# Reshaping a nanobody against a helix-turn-helix protein

Our target was a DNA binding HTH domain-containing protein from a Gemmatimonadota bacterium.

Target sequence: MDTEQRFVGLGGARDDNTGREFWEHGLRAARDRVVMDFERRYLTWLVSRTGGNMSRAAQIGRVDRTTLYRLMEKHGLRRETILSSST

Starting nanobody, numbered sequentially along the chain: QVQLVESGGGLVQAGGSLRLSCAASGILVEEYYGAWYRQDPGKQRALVARIKFDGSTTYDDSVKGRFTISRDNAKNTVHLQMNSLKPEDTAVYYCNAWNPIEGLQYWGQGTQVTVSS

In silico complex, binder last:
């Protein structure tokens, strides 16, 4: 019997974990999935919060700009896409 | 003010080597994709080699195994090591800096490479 959580607020985190099939592939794979999902969400929030100001985003995220660019490249994130979606 | 200045071009015999250098000012090369393009008379510029933020590289098939792009963050330069040169490599080579996240792109003035048979 499959029971899903219905509450709002943190439901995204529970929904993000409905595919816990990665747990069956071992601890490293499960951790990598969680980290990848977190990084994508954090970077999206960070860029939205700063209106696409990458210097301010780097300051708030406490990373240098090169690290920020590398992480965005890793996730295929583009500033313009994030900003147009969050309008 | 951003400026990209190429050097290291010239005349070389087939089978020889050249090292192109691109000195940047007004930007940090580590914050851009570095690239070298070539232009033949009457044609659009064509990508020869690119180096991304993470240091990964891509090459045109015609130069794979012969050319190597690199970035020196300390000197703020991008380089193209050109080995086993062929007459077909004769062209004007341009340095390019591109940040697709910021939507910024800059070009150098070009340097002539001539490979004699």
């Amino acid at each position: 019997m499959d029971t899903e959580q219905r509450f709002v607020g943190l439901g995204g985190a529970r929904d993000d974990n409905t595919g816990r099939e990665f747990w069956e592939h071992g601890l490293r794979a499960a951790r990598d999935r969680v980290v990848m999902d977190f990084e994508r969400r954090y970077l999206t929030w960070l860029v939205s919060r700063t209106g696409g100001n990458m210097s301010r985003a780097a300051q708030i995220g406490r990373v240098d700009r090169t690290t920020l660019y590398r992480l965005m490249e890793k996730h295929g994130l583009r500033r313009e896409t994030i900003l147009s979606s969050s309008t | 003010q951003v400026q990209l200045v190429e050097s290291g071009g010239g005349l070389v015999q087939a089978g020889g080597s050249l090292r192109l250098s691109c000195a940047a000012s007004g930007i940090l090369v580590e914050e851009y994709y570095g690239a070298w393009y070539r232009q033949d008379p009457g044609k659009q510029r064509a990508l020869v080699a690119r180096i991304k933020f993470d240091g990964s590289t891509t090459y045109d098939d015609s130069v794979k195994g012969r050319f190597t792009i690199s970035r020196d963050n300390a000197k703020n330069t991008v380089h193209l090591q050109m080995n086993s040169l062929k007459p077909e490599d004769t062209a004007v080579y341009y340095c390019n800096a591109w940040n697709p996240i910021e939507g910024l792109q800059y070009w150098g003035q070009g340097t002539q490479v001539t490979v004699s048979s």

Every structure and binding effect here was computed, and none was measured.

## The CDR2 and CDR3 loops

We began with F53L+I101V. The binder's Phe53 lay against target Tyr69, Arg70 and Glu73, while its Ile101 touched target Met54, Tyr69 and Met72. The predicted binding verdict was unfavorable, so the starting design remained the parent, our best so far. The variant could not be placed reliably, but two smaller side chains may have covered too little surface.

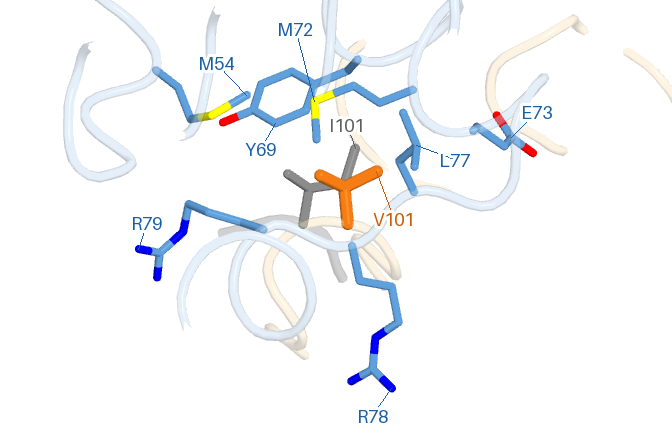
I101V near target Met54, Tyr69 and Met72, with the old side chain gray, the new one orange and target residues blue. Only one of the repeated predictions is pictured each time, with dashes for its possible hydrogen bonds; only those that persist from model to model count as bonds in the text.

Round two tried I101W+E102W. Next to Ile101, the binder's Glu102 touched target Met54, hydrogen-bonded to Tyr69 and formed a salt bridge with Arg79. Under these changes, the modelled interface became far weaker. No dependable pose emerged, though added bulk and a lost charge were plausible causes.

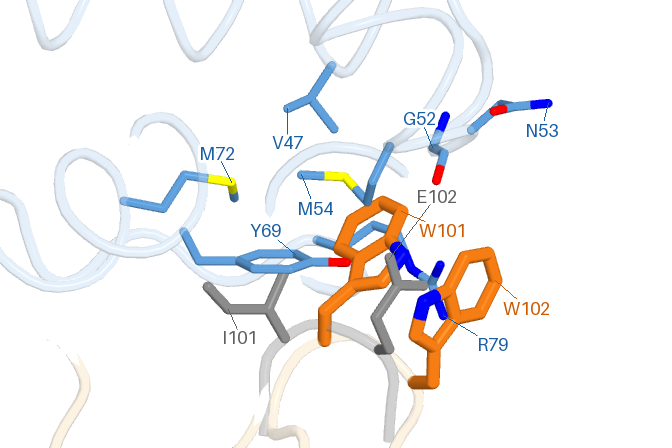
I101W+E102W laid onto the parent's pose, near target Met54, Tyr69 and Arg79.

## Around target Glu73 and Arg79

Round three brought Y33R+W98E. The binder's Tyr33 rested against target Glu73 and hydrogen-bonded to it, while its Trp98 had no lasting contact. This was predicted to be a better binder, and it became the parent. Arg33 formed a salt bridge with target Glu73, and Glu98 still found no steady partner. Pairing opposite charges probably helped, but we could not separate the two changes.

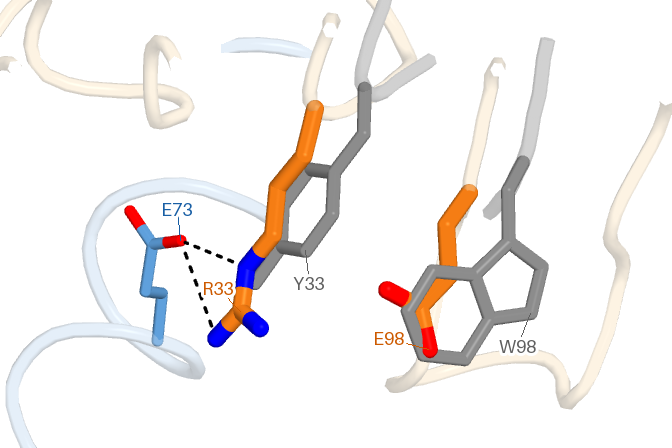
Y33R+W98E, with target Glu73.

In round four came I101F+G103R. In this parent, Ile101 touched target Tyr69 and Met72 and shared a backbone hydrogen bond with Arg79; the binder's Gly103 had no steady contact. Modelling suggested a gain in affinity, and both changes were kept. Phe101 spread across target Met54, Tyr69, Met72 and Glu73. Arg103 paired with target Glu80 but sat near the positive Arg79, which lost its contacts with the binder's Glu102. Broader aromatic packing may have outweighed those costs.

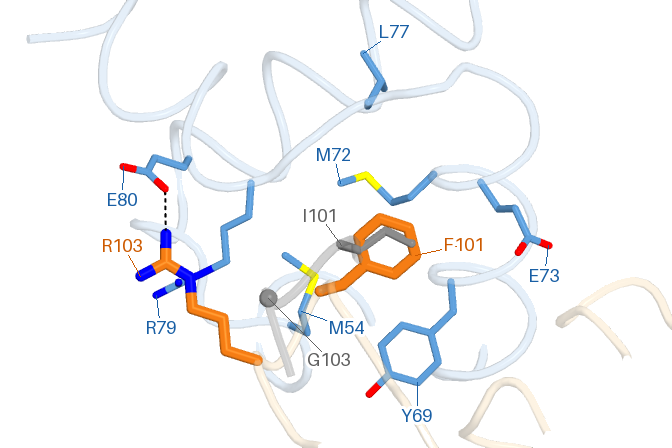
I101F+G103R among target Met54, Tyr69, Met72, Arg79 and Glu80.

Round five tried L28A+R103D. The binder's Leu28 made no stable contact, and its Arg103 lay by target Arg79 and Glu80. The computed verdict was favorable, and this became the parent. Asp103 formed a salt bridge with target Arg79, while Ala28 stayed unengaged. Turning repulsion into attraction was the likely reason, although Ala28 could have contributed indirectly.

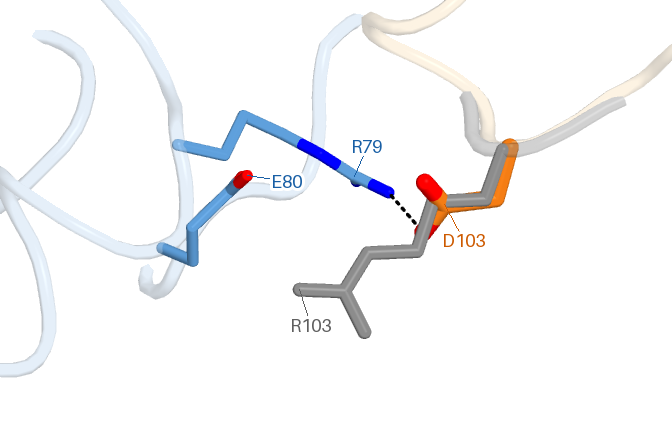
R103D beside target Arg79 and Glu80.

## Along the target helix bearing Tyr69

Round six made F53M+D54L. The binder's Phe53 covered target Tyr69, Arg70 and Glu73, and its Asp54 touched Arg70 close to the similarly charged Glu73. The predicted interface became much weaker, and the parent stayed. Met53 lacked the contact with target Arg70, while Leu54 reached Arg70 and Lys74. Relieving a charge repulsion apparently could not make up for losing the ring, the aspartate or both.

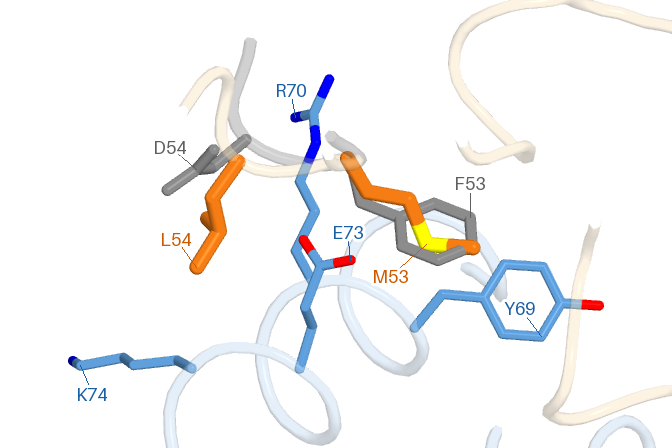
F53M+D54L against target Tyr69, Arg70, Glu73 and Lys74.

Round seven was R33Y+E98W. The binder's Arg33 paired with target Glu73, and its Glu98 had no regular partner. The prediction was a far poorer binder than the parent. Tyr33 returned to hydrogen bonding with target Glu73, and Phe101 lost touch with target Met54. This reversal of round three supported the value of that pair, probably through the salt bridge.

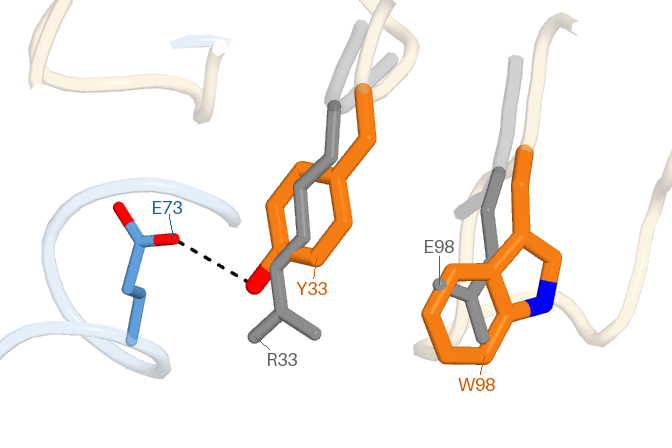
R33Y+E98W, with target Glu73.

Round eight introduced F53Y+N99F. Both original binder residues touched target Tyr69, with Phe53 also meeting Arg70 and Glu73. Modelling suggested a large loss of affinity. With no trustworthy pose, crowding around target Tyr69 remained only a guess.

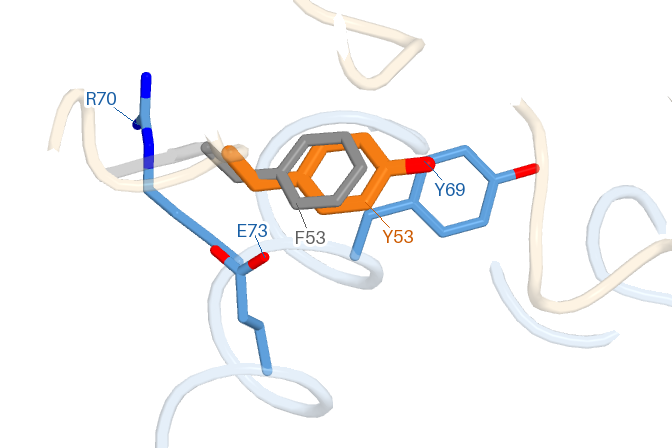
F53Y near target Tyr69, Arg70 and Glu73.

For round nine, we had E30Y+D54Y. The binder's Glu30 only grazed target Thr66, and its Asp54 leaned on target Arg70. The predicted verdict was strongly unfavorable. Tyr30 settled against target Thr66, and Tyr54 touched Arg70 and Lys74, with a backbone hydrogen bond to Glu73. These added contacts did not explain the loss; perhaps removing two acids near the target's arginines was costly.

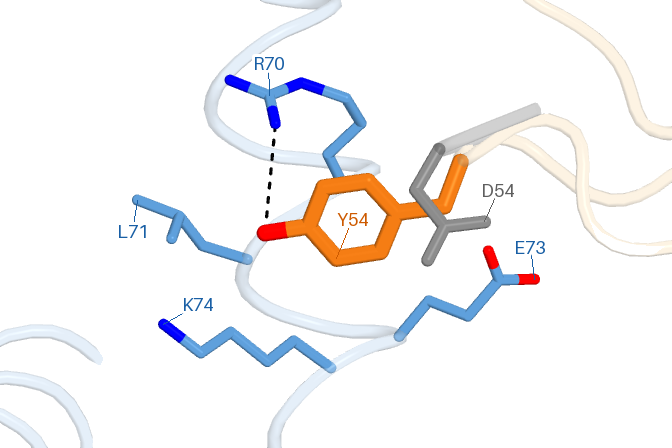
D54Y near target Arg70, Glu73 and Lys74.

Round ten combined E31D+F53Y. The binder's Glu31 formed a salt bridge with target Arg65 and, like Phe53, touched target Tyr69. The computed interface became weaker. Tyr53 kept the old ring's contacts, while Asp31 hydrogen-bonded to target Thr66 and lacked the salt bridge. The shorter acid may have fallen short of Arg65, though the new hydroxyl could also have mattered.

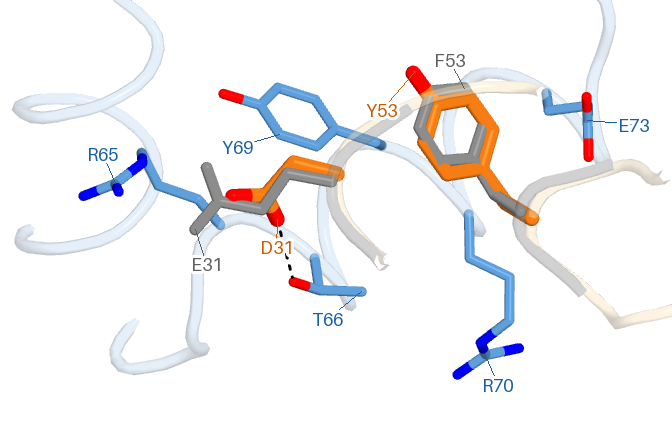
E31D+F53Y along target Arg65, Thr66, Tyr69, Arg70 and Glu73.

Round eleven tried K52N+D54Y. The binder's Lys52 lay against target Glu73, and its Asp54 against target Arg70. This was expected to bind far more poorly than the parent. Both replacements kept those partners, so packing offered little explanation. Each had lost a charge opposite to its partner's, which may have mattered.

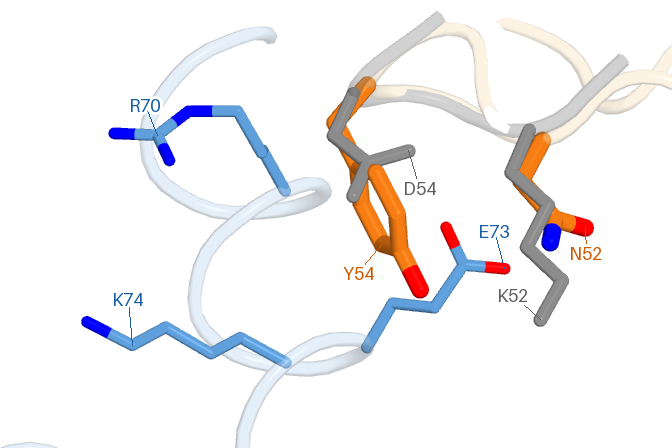
K52N+D54Y beside target Arg70, Glu73 and Lys74.

## CDR1, CDR3 and the patch around target Met54

Round twelve brought E31I+F101Y. The binder's Glu31 paired with target Arg65, and its Phe101 covered target Met54, Tyr69, Met72 and Glu73. Modelling suggested that affinity fell sharply, and gave no reliable placement. Isoleucine could not form a salt bridge, and a hydroxyl may have suited the methionine patch poorly.

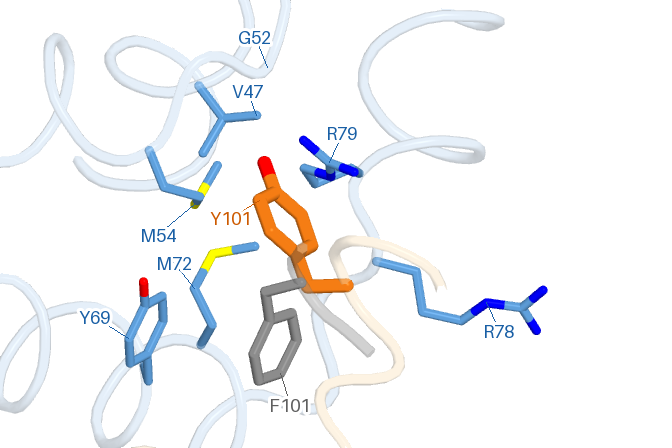
F101Y laid onto the parent's pose, near target Met54, Tyr69 and Met72.

Round thirteen made R33Y+F101I. The binder's Arg33 bridged to target Glu73, while its Phe101 occupied that same patch. The computed verdict was heavily unfavorable. Tyr33 offered a hydrogen bond in place of the bridge, and Ile101 missed target Met54. The binder's Asp103 switched from target Arg79 to Arg78, and its Glu102 paired with target Arg65, but these new salt bridges apparently did not compensate.

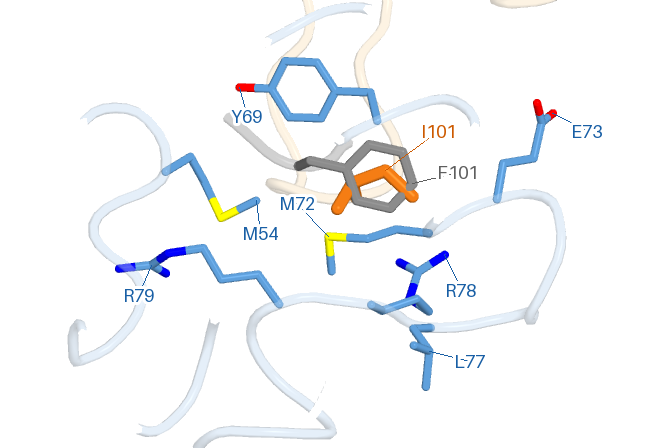
F101I among target Met54, Tyr69, Met72 and Glu73.

Round fourteen was N99W+E102W. The binder's Asn99 and Glu102 both touched target Tyr69, with Glu102 hydrogen-bonding to it and also meeting target Met54. The predicted interface became far weaker. The new contacts were uncertain, but two tryptophans may have been too large for the space.

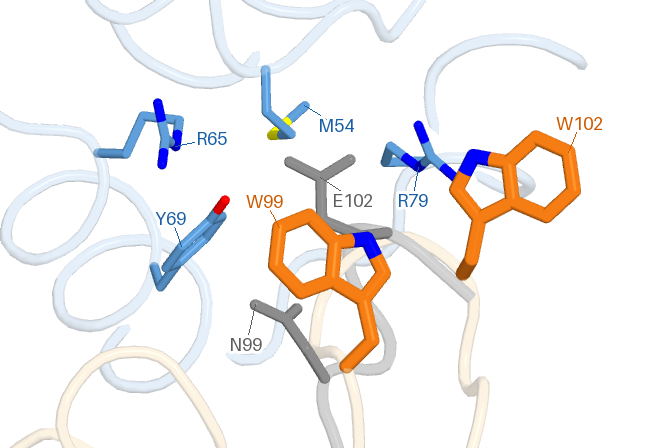
N99W+E102W laid onto the parent's pose, near target Met54, Arg65 and Tyr69.

Round fifteen tried E31W+E102Y. These binder glutamates supplied the salt bridge to target Arg65 and the hydrogen bond to target Tyr69, respectively. The variant was predicted to be a much poorer binder. No convincing pose was found; replacing two acids with bulky rings plausibly spoiled both charge matching and fit.

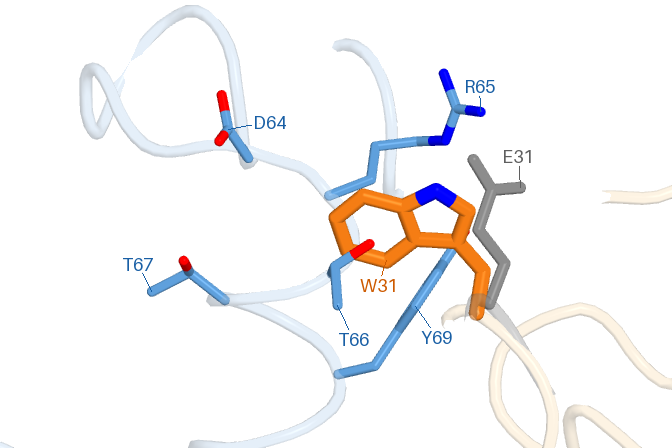
E31W laid onto the parent's pose, near target Arg65, Thr66 and Tyr69.

Round sixteen introduced F101M+E102Y. The binder's Phe101 and Glu102 both rested on target Met54 and Tyr69. Modelling suggested a large drop in affinity, leaving the parent in place. The pose was again uncertain, but flexible methionine may have packed less well than the ring, and every aromatic tried at binder position 102 had accompanied a large loss.

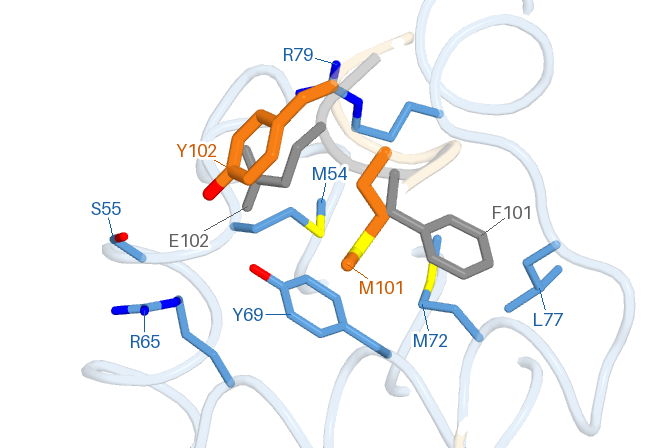
F101M+E102Y laid onto the parent's pose, near target Met54, Tyr69 and Met72.

## The whole interface

The best design came from round five. It carried L28A+Y33R+W98E+I101F+G103D and was predicted to bind far better than the start, with moderate confidence in its modelled interface.

Final nanobody: QVQLVESGGGLVQAGGSLRLSCAASGIAVEEYRGAWYRQDPGKQRALVARIKFDGSTTYDDSVKGRFTISRDNAKNTVHLQMNSLKPEDTAVYYCNAENPFEDLQYWGQGTQVTVSS

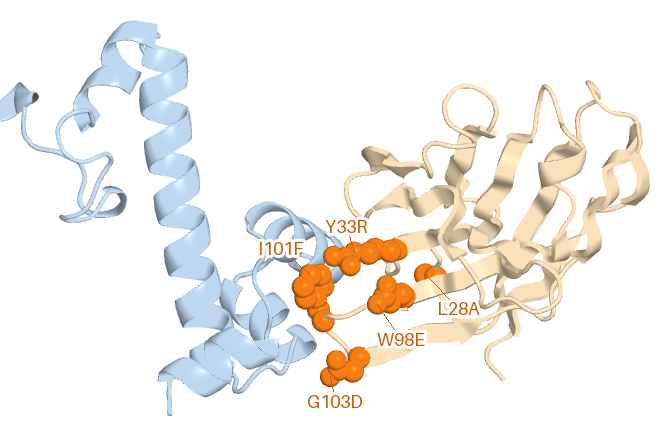
The final complex, with the target pale blue, the binder pale orange and side chains that differ from the start as orange spheres.

So what did this target want? The predictions favored phenylalanines at binder positions 53 and 101, both against target Tyr69, with the first extending to Arg70 and the second to Met54 and Met72. Around them, they favored matched charges: binder Glu31 for target Arg65, binder Arg33 for target Glu73, and binder Asp103 for target Arg79. They also favored keeping the binder's Lys52 and Asp54 along the helix, and its Asn99 and Glu102 beside target Tyr69.

Because changes always came in pairs, each preference remained an inference. Still, the predictions argued against giving up either phenylalanine, shortening the binder's Glu31, or trading the polar residues at the interface for bulky hydrophobic ones, even where that added contacts.